Client: The target is a peptidase C39-like domain-containing protein from Micromonospora: MTQFQALAGYVGQLQQKNNWCWNATTVSVAHHYNKMTDWTQCTLATAVLNDKYSGWFAQNPGQPKFDCCGPNGGPWNCNEGWWPDEGPLQKVGHKADGPRLGVLPKQEIAQEVTGNRPILVNIAWAGGGGHIVNIFGYHHLADGTVTDVWVHDPWDGMYIIPYEELRDKYKTNGTWTASMKSRP

The starting binder is a 124-residue nanobody: QVQLQQSGGGLVQAGGSLRLSCAASGRTSSIPFMGWFRQAPGKEREFVGGIFSRSGAATYADSVRGRFTISRDDAKATVYLQMNSLKPEDTAVYYCATPPDLLGIYYVEYYDIWGQGTQVTVSS

Modelled complex:
């Protein structure tokens, strides 16, 4: 492990609510591409949830909208789970074209990181449910073979883990099942 | 400053269980991760597992997964290594340790604060 590449200045946010792994990872991507971004976790949640429930609000015009930045989180519970590619990445304008991908091979990780693009990774837990982390760097051998990835986990922060550990046994019971590429 | 005091250990028959303790003192709120390592005679120290302070999530080396469990008691600033289904191959000095941050938690060289070590001997 003699060399590495990583996104300069990437700052991975910790999630501010228990179900906001999608939120912290998405806002961290937005901040990476635009340090002057106005997006925060509460403003993204507000925007996405008001979109999600727009049909209901159209049928109930007297009800207040989501205001996740308001006192006590506003009139509605904002602590909902979501996948970044089903709205949040599009809302912040950083969703890459194309379908949700599976596990990325090592070469593609190197391509995205050298292209200055964080990758969002979906983890499925053996007991059900999921989690989202971002890849923002990697270590490699002299011949270029990726060995370790730099991971932003919105639960704990940023750390370095072997590629195979992220893929097959993340935090014991997690398996990498899907990936979402981002764009500037 | 953080200091780590270990306890537990000893001699046990194969298939038995032991629990090791690692009590932290000093600026314990600054500990991002508590790792466990072991060193058998003539071998390098190897990562056994560890626990993230913020989430409480634990991770384990393949050789101990399913047999060892790491837990914590935040009130006592103590981390435990519960070792079940012990094998003669688990015989080693076990160390708890803390790194300065999360960037190199799988690499022994990254850890700068170490407990004194506890011998575990598993007889066949």

Where does it sit?

Consultant: Its CDR2 and CDR3 loops, with some framework, mainly cover target Trp155 to Thr172, a stretch mixing hydrophobic and charged side chains. Numbering is sequential along each chain, not by antibody convention. Every structure and binding outcome here is a computer prediction rather than a measurement.

Client: Is Leu103→Trp/Tyr107→Thr a stronger binder than the start, our incumbent?

Consultant: No, it is predicted to be far weaker. In CDR3, Leu103 grazes target Met158 to Ile160, while Tyr107 rests on target Met1 and hydrogen-bonds to target Asp148. The mutant has no reliable pose, so the cause is unclear.

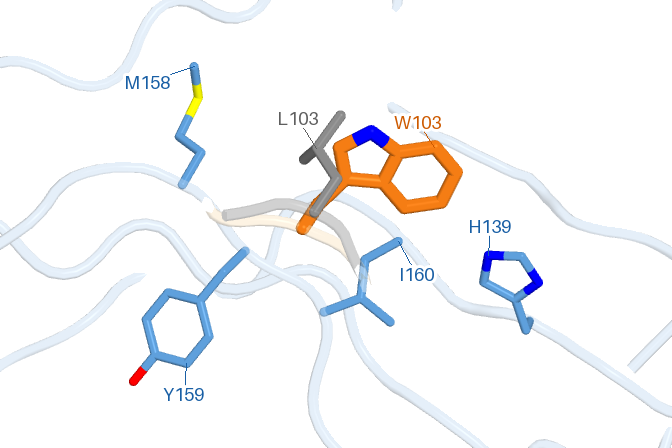
Leu103→Trp overlaid on the earlier pose near target Met158, Tyr159 and Ile160, with the old side chain gray, the new orange and the target blue. In every panel, a dashed line is a polar contact in that particular model; the description keeps to bonds found in a majority of the models.

Client: With Arg54→Phe/Leu103→Ile, would the binder hold on more firmly?

Consultant: No, far less firmly, by prediction. Arg54, in CDR2, lies against target Leu14 and hydrogen-bonds to the backbone of target Trp155. Phenylalanine cannot make that bond, though the mutant's placement is uncertain.

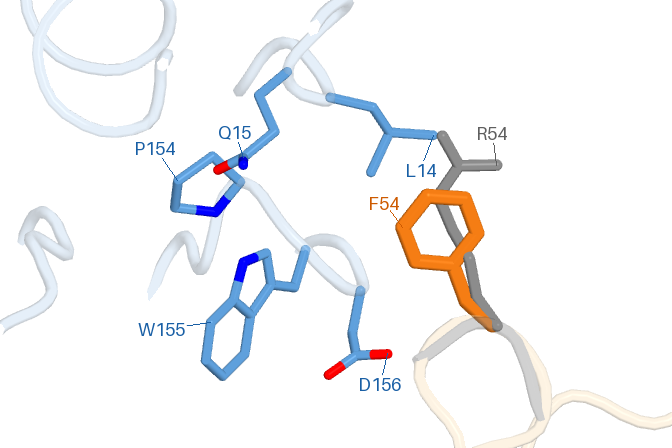
Arg54→Phe overlaid on the earlier pose near target Leu14 and Trp155.

Client: Would Arg54→Ala/Thr59→Tyr leave binding unaffected?

Consultant: No, predicted binding drops sharply. Alanine lacks arginine's reach, and tyrosine may not fit where CDR2's Thr59 hydrogen-bonds to target Glu165. No dependable pose settles which matters.

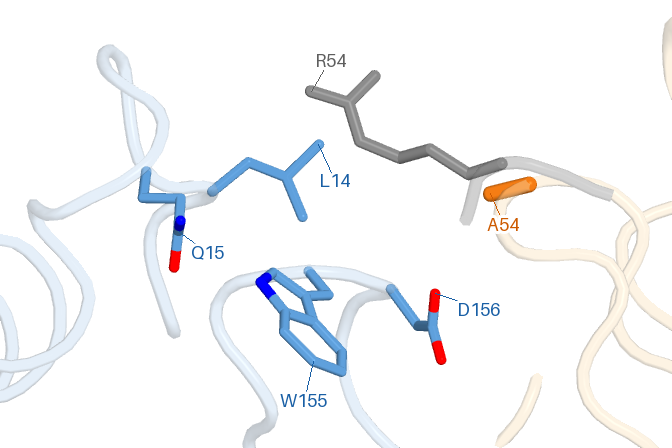
Arg54→Ala near target Leu14 and Trp155.

Client: Does Ser55→Met/Tyr106→Leu bind more tightly?

Consultant: No, modelled binding is far weaker, with no settled pose. CDR2's Ser55 hydrogen-bonds to target Asp156, and CDR3's Tyr106 to target Glu165. Both substitutions remove a hydroxyl facing a carboxylate, a plausible cost.

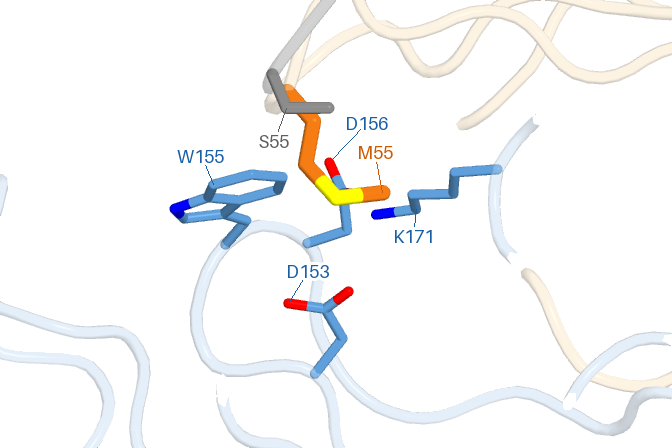
Ser55→Met overlaid on the earlier pose near target Trp155 and Asp156.

Client: Is Phe52→Trp/Tyr106→Asn stronger?

Consultant: No, it is expected to be far weaker. CDR2's Phe52 nestles against target Asp156, Tyr159 and Lys171. Tryptophan may crowd them, and asparagine may fall short of Tyr106's partners, but the new contacts are unknown.

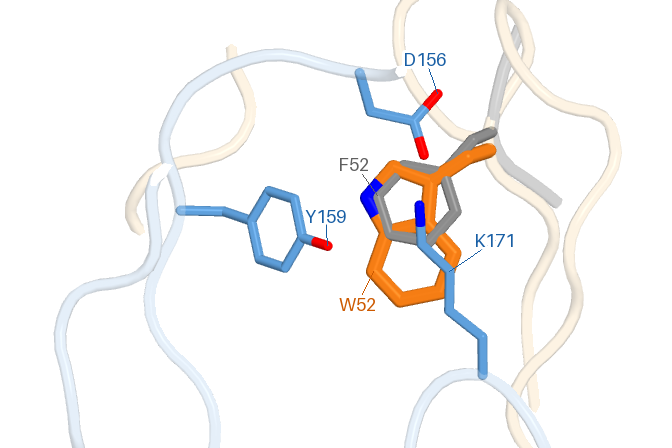
Phe52→Trp near target Asp156, Tyr159 and Lys171.

Client: Would Leu103→Tyr/Tyr107→Arg give a firmer hold?

Consultant: Yes, the predicted hold is firmer, making this the incumbent. Tyr103 packs against target Trp150, Met158, Tyr159 and Ile160, a patch leucine only skims. Arg107 gives up tyrosine's contacts and finds no steady partner, so the ring at 103 probably supplies the gain, though it is not tested alone.

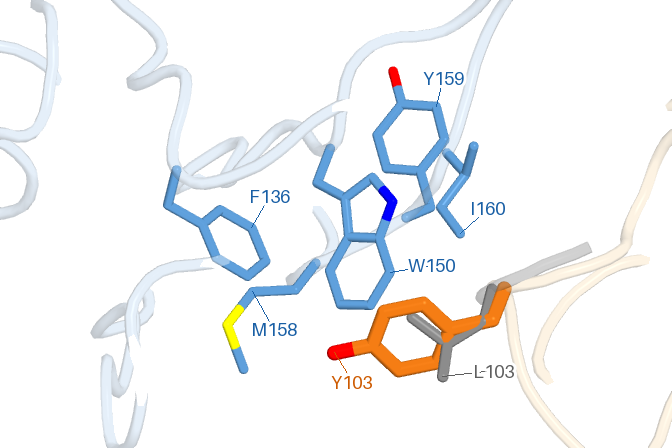
Leu103→Tyr near target Trp150, Met158, Tyr159 and Ile160.

Client: Is binding unaffected by Ile105→Trp/Tyr106→Arg?

Consultant: No, computed binding rises greatly, and both substitutions carry forward. In CDR3, Ile105 just brushes target Tyr159, whereas tryptophan's broad ring covers it and target Ile161. Arg106 trades tyrosine's packing on target Ile161 and Pro162, and its hydrogen bond, for a salt bridge with target Glu165. Meanwhile, Thr59 switches its hydrogen bond from target Glu165 to Thr172. Either substitution could drive the gain.

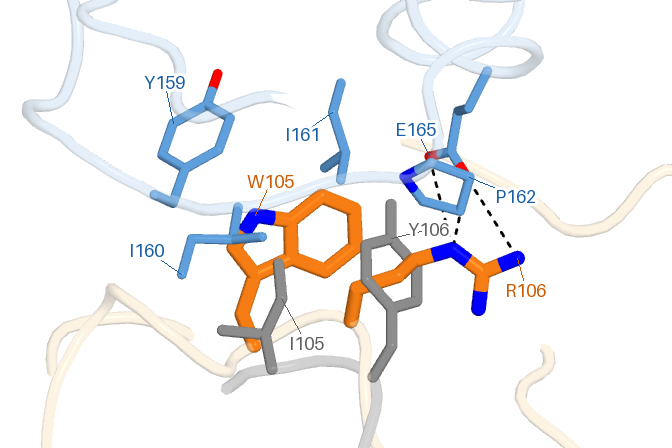
Ile105→Trp/Tyr106→Arg near target Tyr159, Ile161 and Glu165.

Client: Does Ser55→Tyr/Tyr103→Met bind more tightly than this incumbent?

Consultant: No, predicted binding is far weaker, and the pose is uncertain. Tyrosine may be too bulky for Ser55's place beside target Trp155 and Asp156. Methionine lacks the ring of Tyr103, which now also shares a backbone hydrogen bond with target Ile160.

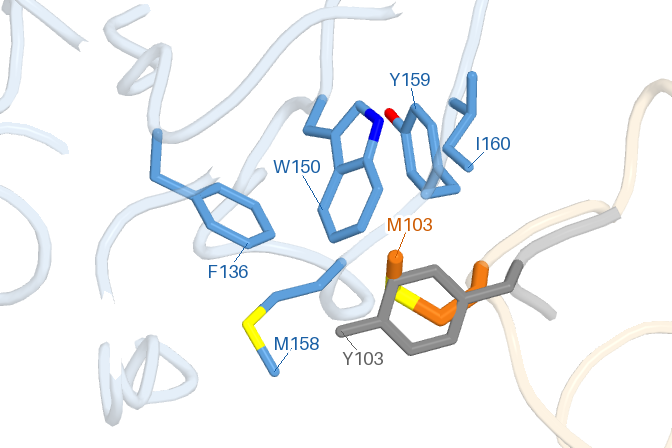
Tyr103→Met near target Trp150, Met158 and Ile160.

Client: Is Phe52→Glu/Tyr103→Leu a stronger binder?

Consultant: No, far weaker in the prediction, with no trustworthy pose. Two well-packed rings disappear, and glutamate may be repelled by target Asp156.

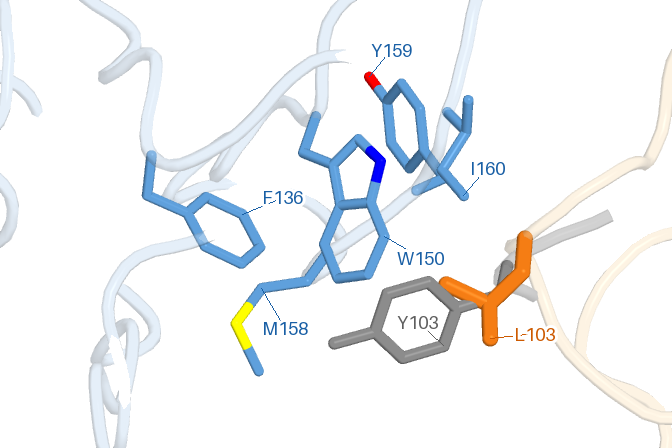
Tyr103→Leu overlaid on the earlier pose near target Trp150, Met158 and Ile160.

Client: With Ala58→Glu/Thr59→Ser, would it hold more firmly?

Consultant: No, the modelled hold is far looser. In CDR2, Ala58 hardly meets target Lys171, and Glu58 adds a backbone hydrogen bond to target Thr172. But Ser59 loses threonine's packing on target Lys171 and both its bonds to target Thr172, so threonine's methyl group may help position the hydroxyl. Binder Leu102 also leaves target Gly157.

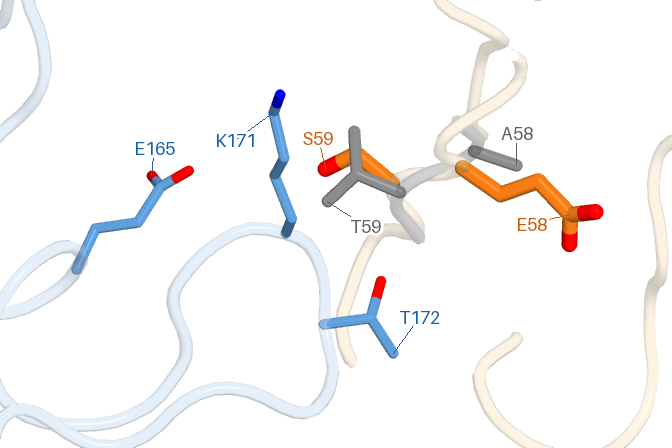
Ala58→Glu/Thr59→Ser near target Glu165, Lys171 and Thr172.

Client: Would Phe52→Gly/Thr59→Ala leave binding as it is?

Consultant: No, expected binding falls steeply. Both side chains that lean on target Lys171 are cut back, probably stripping packing and hydrogen bonds, although no clear pose emerges.

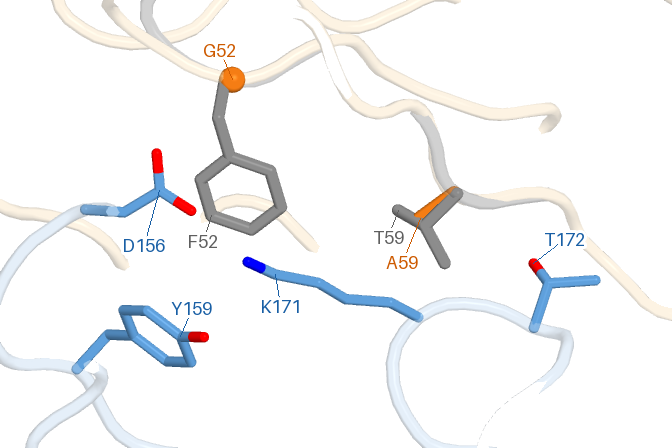
Phe52→Gly/Thr59→Ala overlaid on the earlier pose near target Tyr159, Lys171 and Thr172.

Client: Does Phe52→Tyr/Arg106→Asn bind more tightly?

Consultant: No, computed binding is far weaker. Neutral asparagine cannot keep the salt bridge to target Glu165, and an added hydroxyl may not fit at 52. Without a reliable pose, both explanations are tentative.

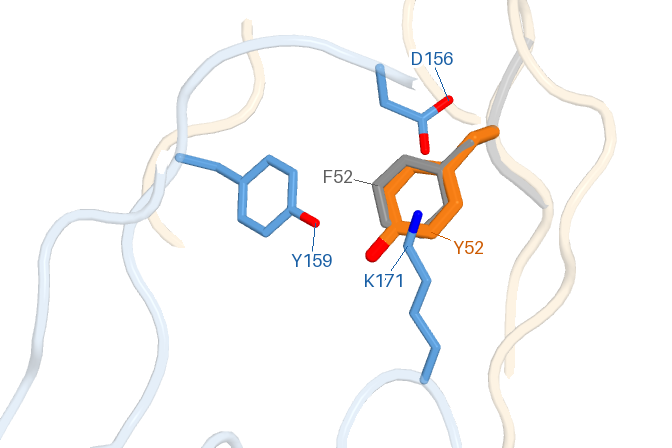
Phe52→Tyr overlaid on the earlier pose near target Asp156, Tyr159 and Lys171.

Client: Is Trp105→Tyr/Arg106→Gly stronger than the incumbent?

Consultant: No, it is predicted to be far weaker. Tyr105 retains tryptophan's partners, target Tyr159 and Ile161, but Gly106 has no lasting contact, which suggests the salt bridge is the larger loss. Hydrogen bonds from Thr59 to target Thr172 and from framework Arg65 to target Asn173 also go.

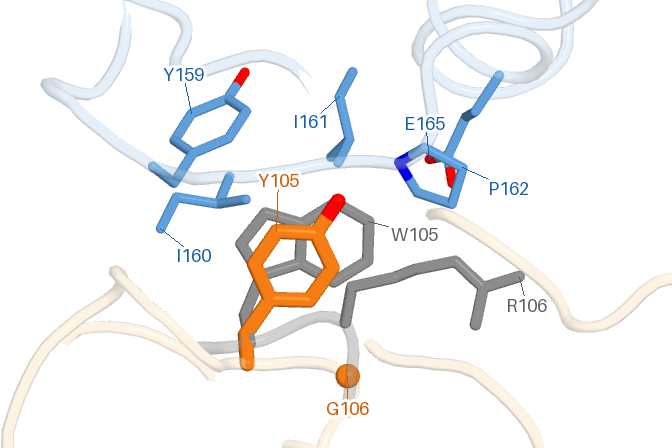
Trp105→Tyr/Arg106→Gly near target Tyr159, Ile161 and Glu165.

Client: Would Ala57→Ser/Arg107→Tyr hold the target more firmly?

Consultant: Yes, more firmly by prediction, and it becomes the incumbent. In CDR2, Ser57 hydrogen-bonds to target Lys171, which alanine scarcely reaches. Arg107 by now has a salt bridge with target Asp148; the restored tyrosine hydrogen-bonds there instead and adds packing on target Met1 and Ile160. Both substitutions may contribute.

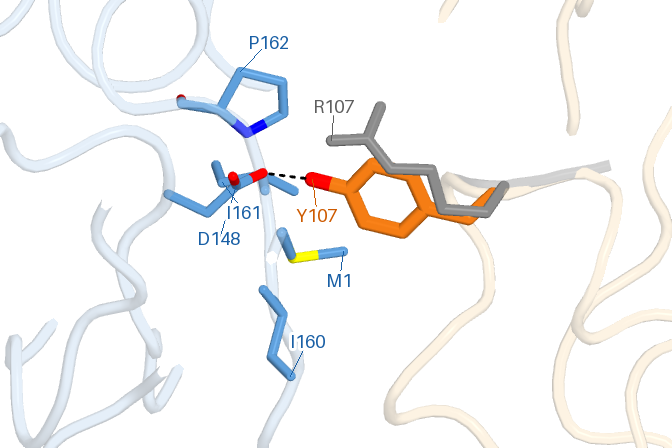
Arg107→Tyr near target Met1, Asp148 and Ile160.

Client: Is it true that Arg54→Ser/Ser55→Arg leaves binding unaffected?

Consultant: No, modelled binding drops heavily, leaving no credible pose. Serine may not reach target Leu14 as Arg54 does. Arg55 complements target Asp156 in charge, but may be too long for serine's place.

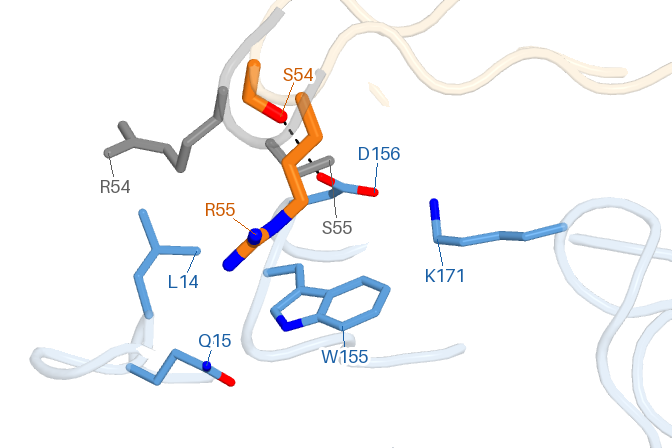
Arg54→Ser/Ser55→Arg near target Leu14, Trp155 and Asp156.

Client: Does Arg54→Ala/Tyr103→Leu bind more tightly?

Consultant: No, predicted binding is far weaker. Ala54 loses target Leu14 and merely skims target Trp155 and Asp156. Leu103 still packs against target Ile160, but loses the backbone bond and the packing on target Trp150 and Met158. Both smaller side chains seem to leave surface uncovered.

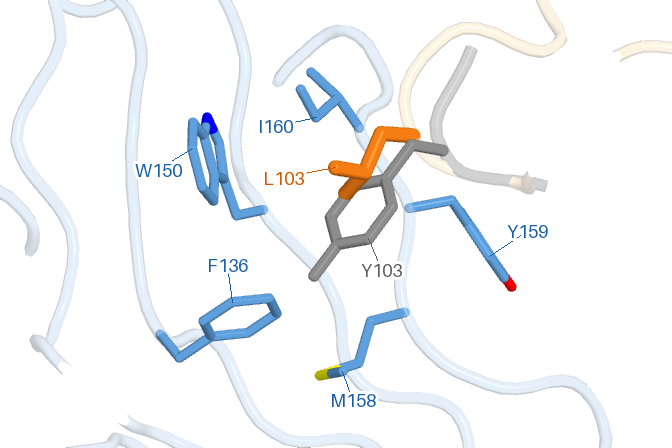
Tyr103→Leu near target Trp150, Met158 and Ile160.

Client: Which design is best overall?

Consultant: The one carrying Ala57→Ser/Leu103→Tyr/Ile105→Trp/Tyr106→Arg, which has a confidently modelled interface and far better predicted binding than the start: QVQLQQSGGGLVQAGGSLRLSCAASGRTSSIPFMGWFRQAPGKEREFVGGIFSRSGSATYADSVRGRFTISRDDAKATVYLQMNSLKPEDTAVYYCATPPDLYGWRYVEYYDIWGQGTQVTVSS

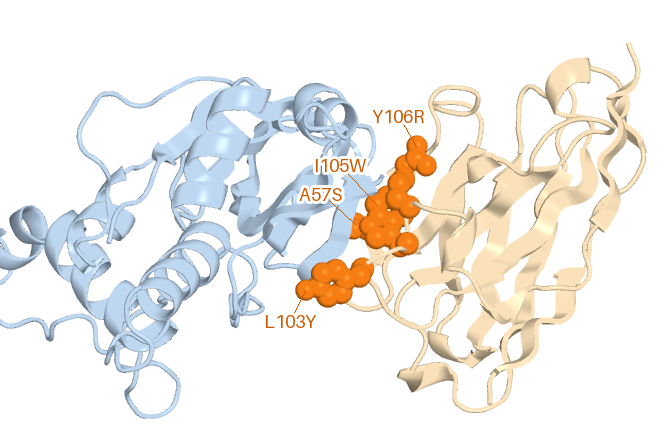
The final complex, with the target pale blue, the binder pale orange and side chains differing from the start as orange spheres.

Client: What does this target want from a binder?

Consultant: In CDR3, the predictions favor aromatic rings over the target's hydrophobic strands: Tyr103 on target Trp150, Met158 and Ile160, Trp105 on target Tyr159 and Ile161, and Tyr107 on target Ile160, with a hydrogen bond to target Asp148. Among them, Arg106 supplies a positive charge for target Glu165.

In CDR2, they favor keeping Phe52 and Arg54 for packing, with small hydroxyl side chains nearby: Ser55, Ser57 and Thr59 for target Asp156, Lys171 and Thr172 respectively. In the framework, Asp62 pairs with target Lys169.

They argue against bulk at 55, replacing Phe52, Arg54 or Thr59, and giving up the tyrosine at 103 or the charge at 106. Every mutant changes two positions, so each single-residue preference remains an inference.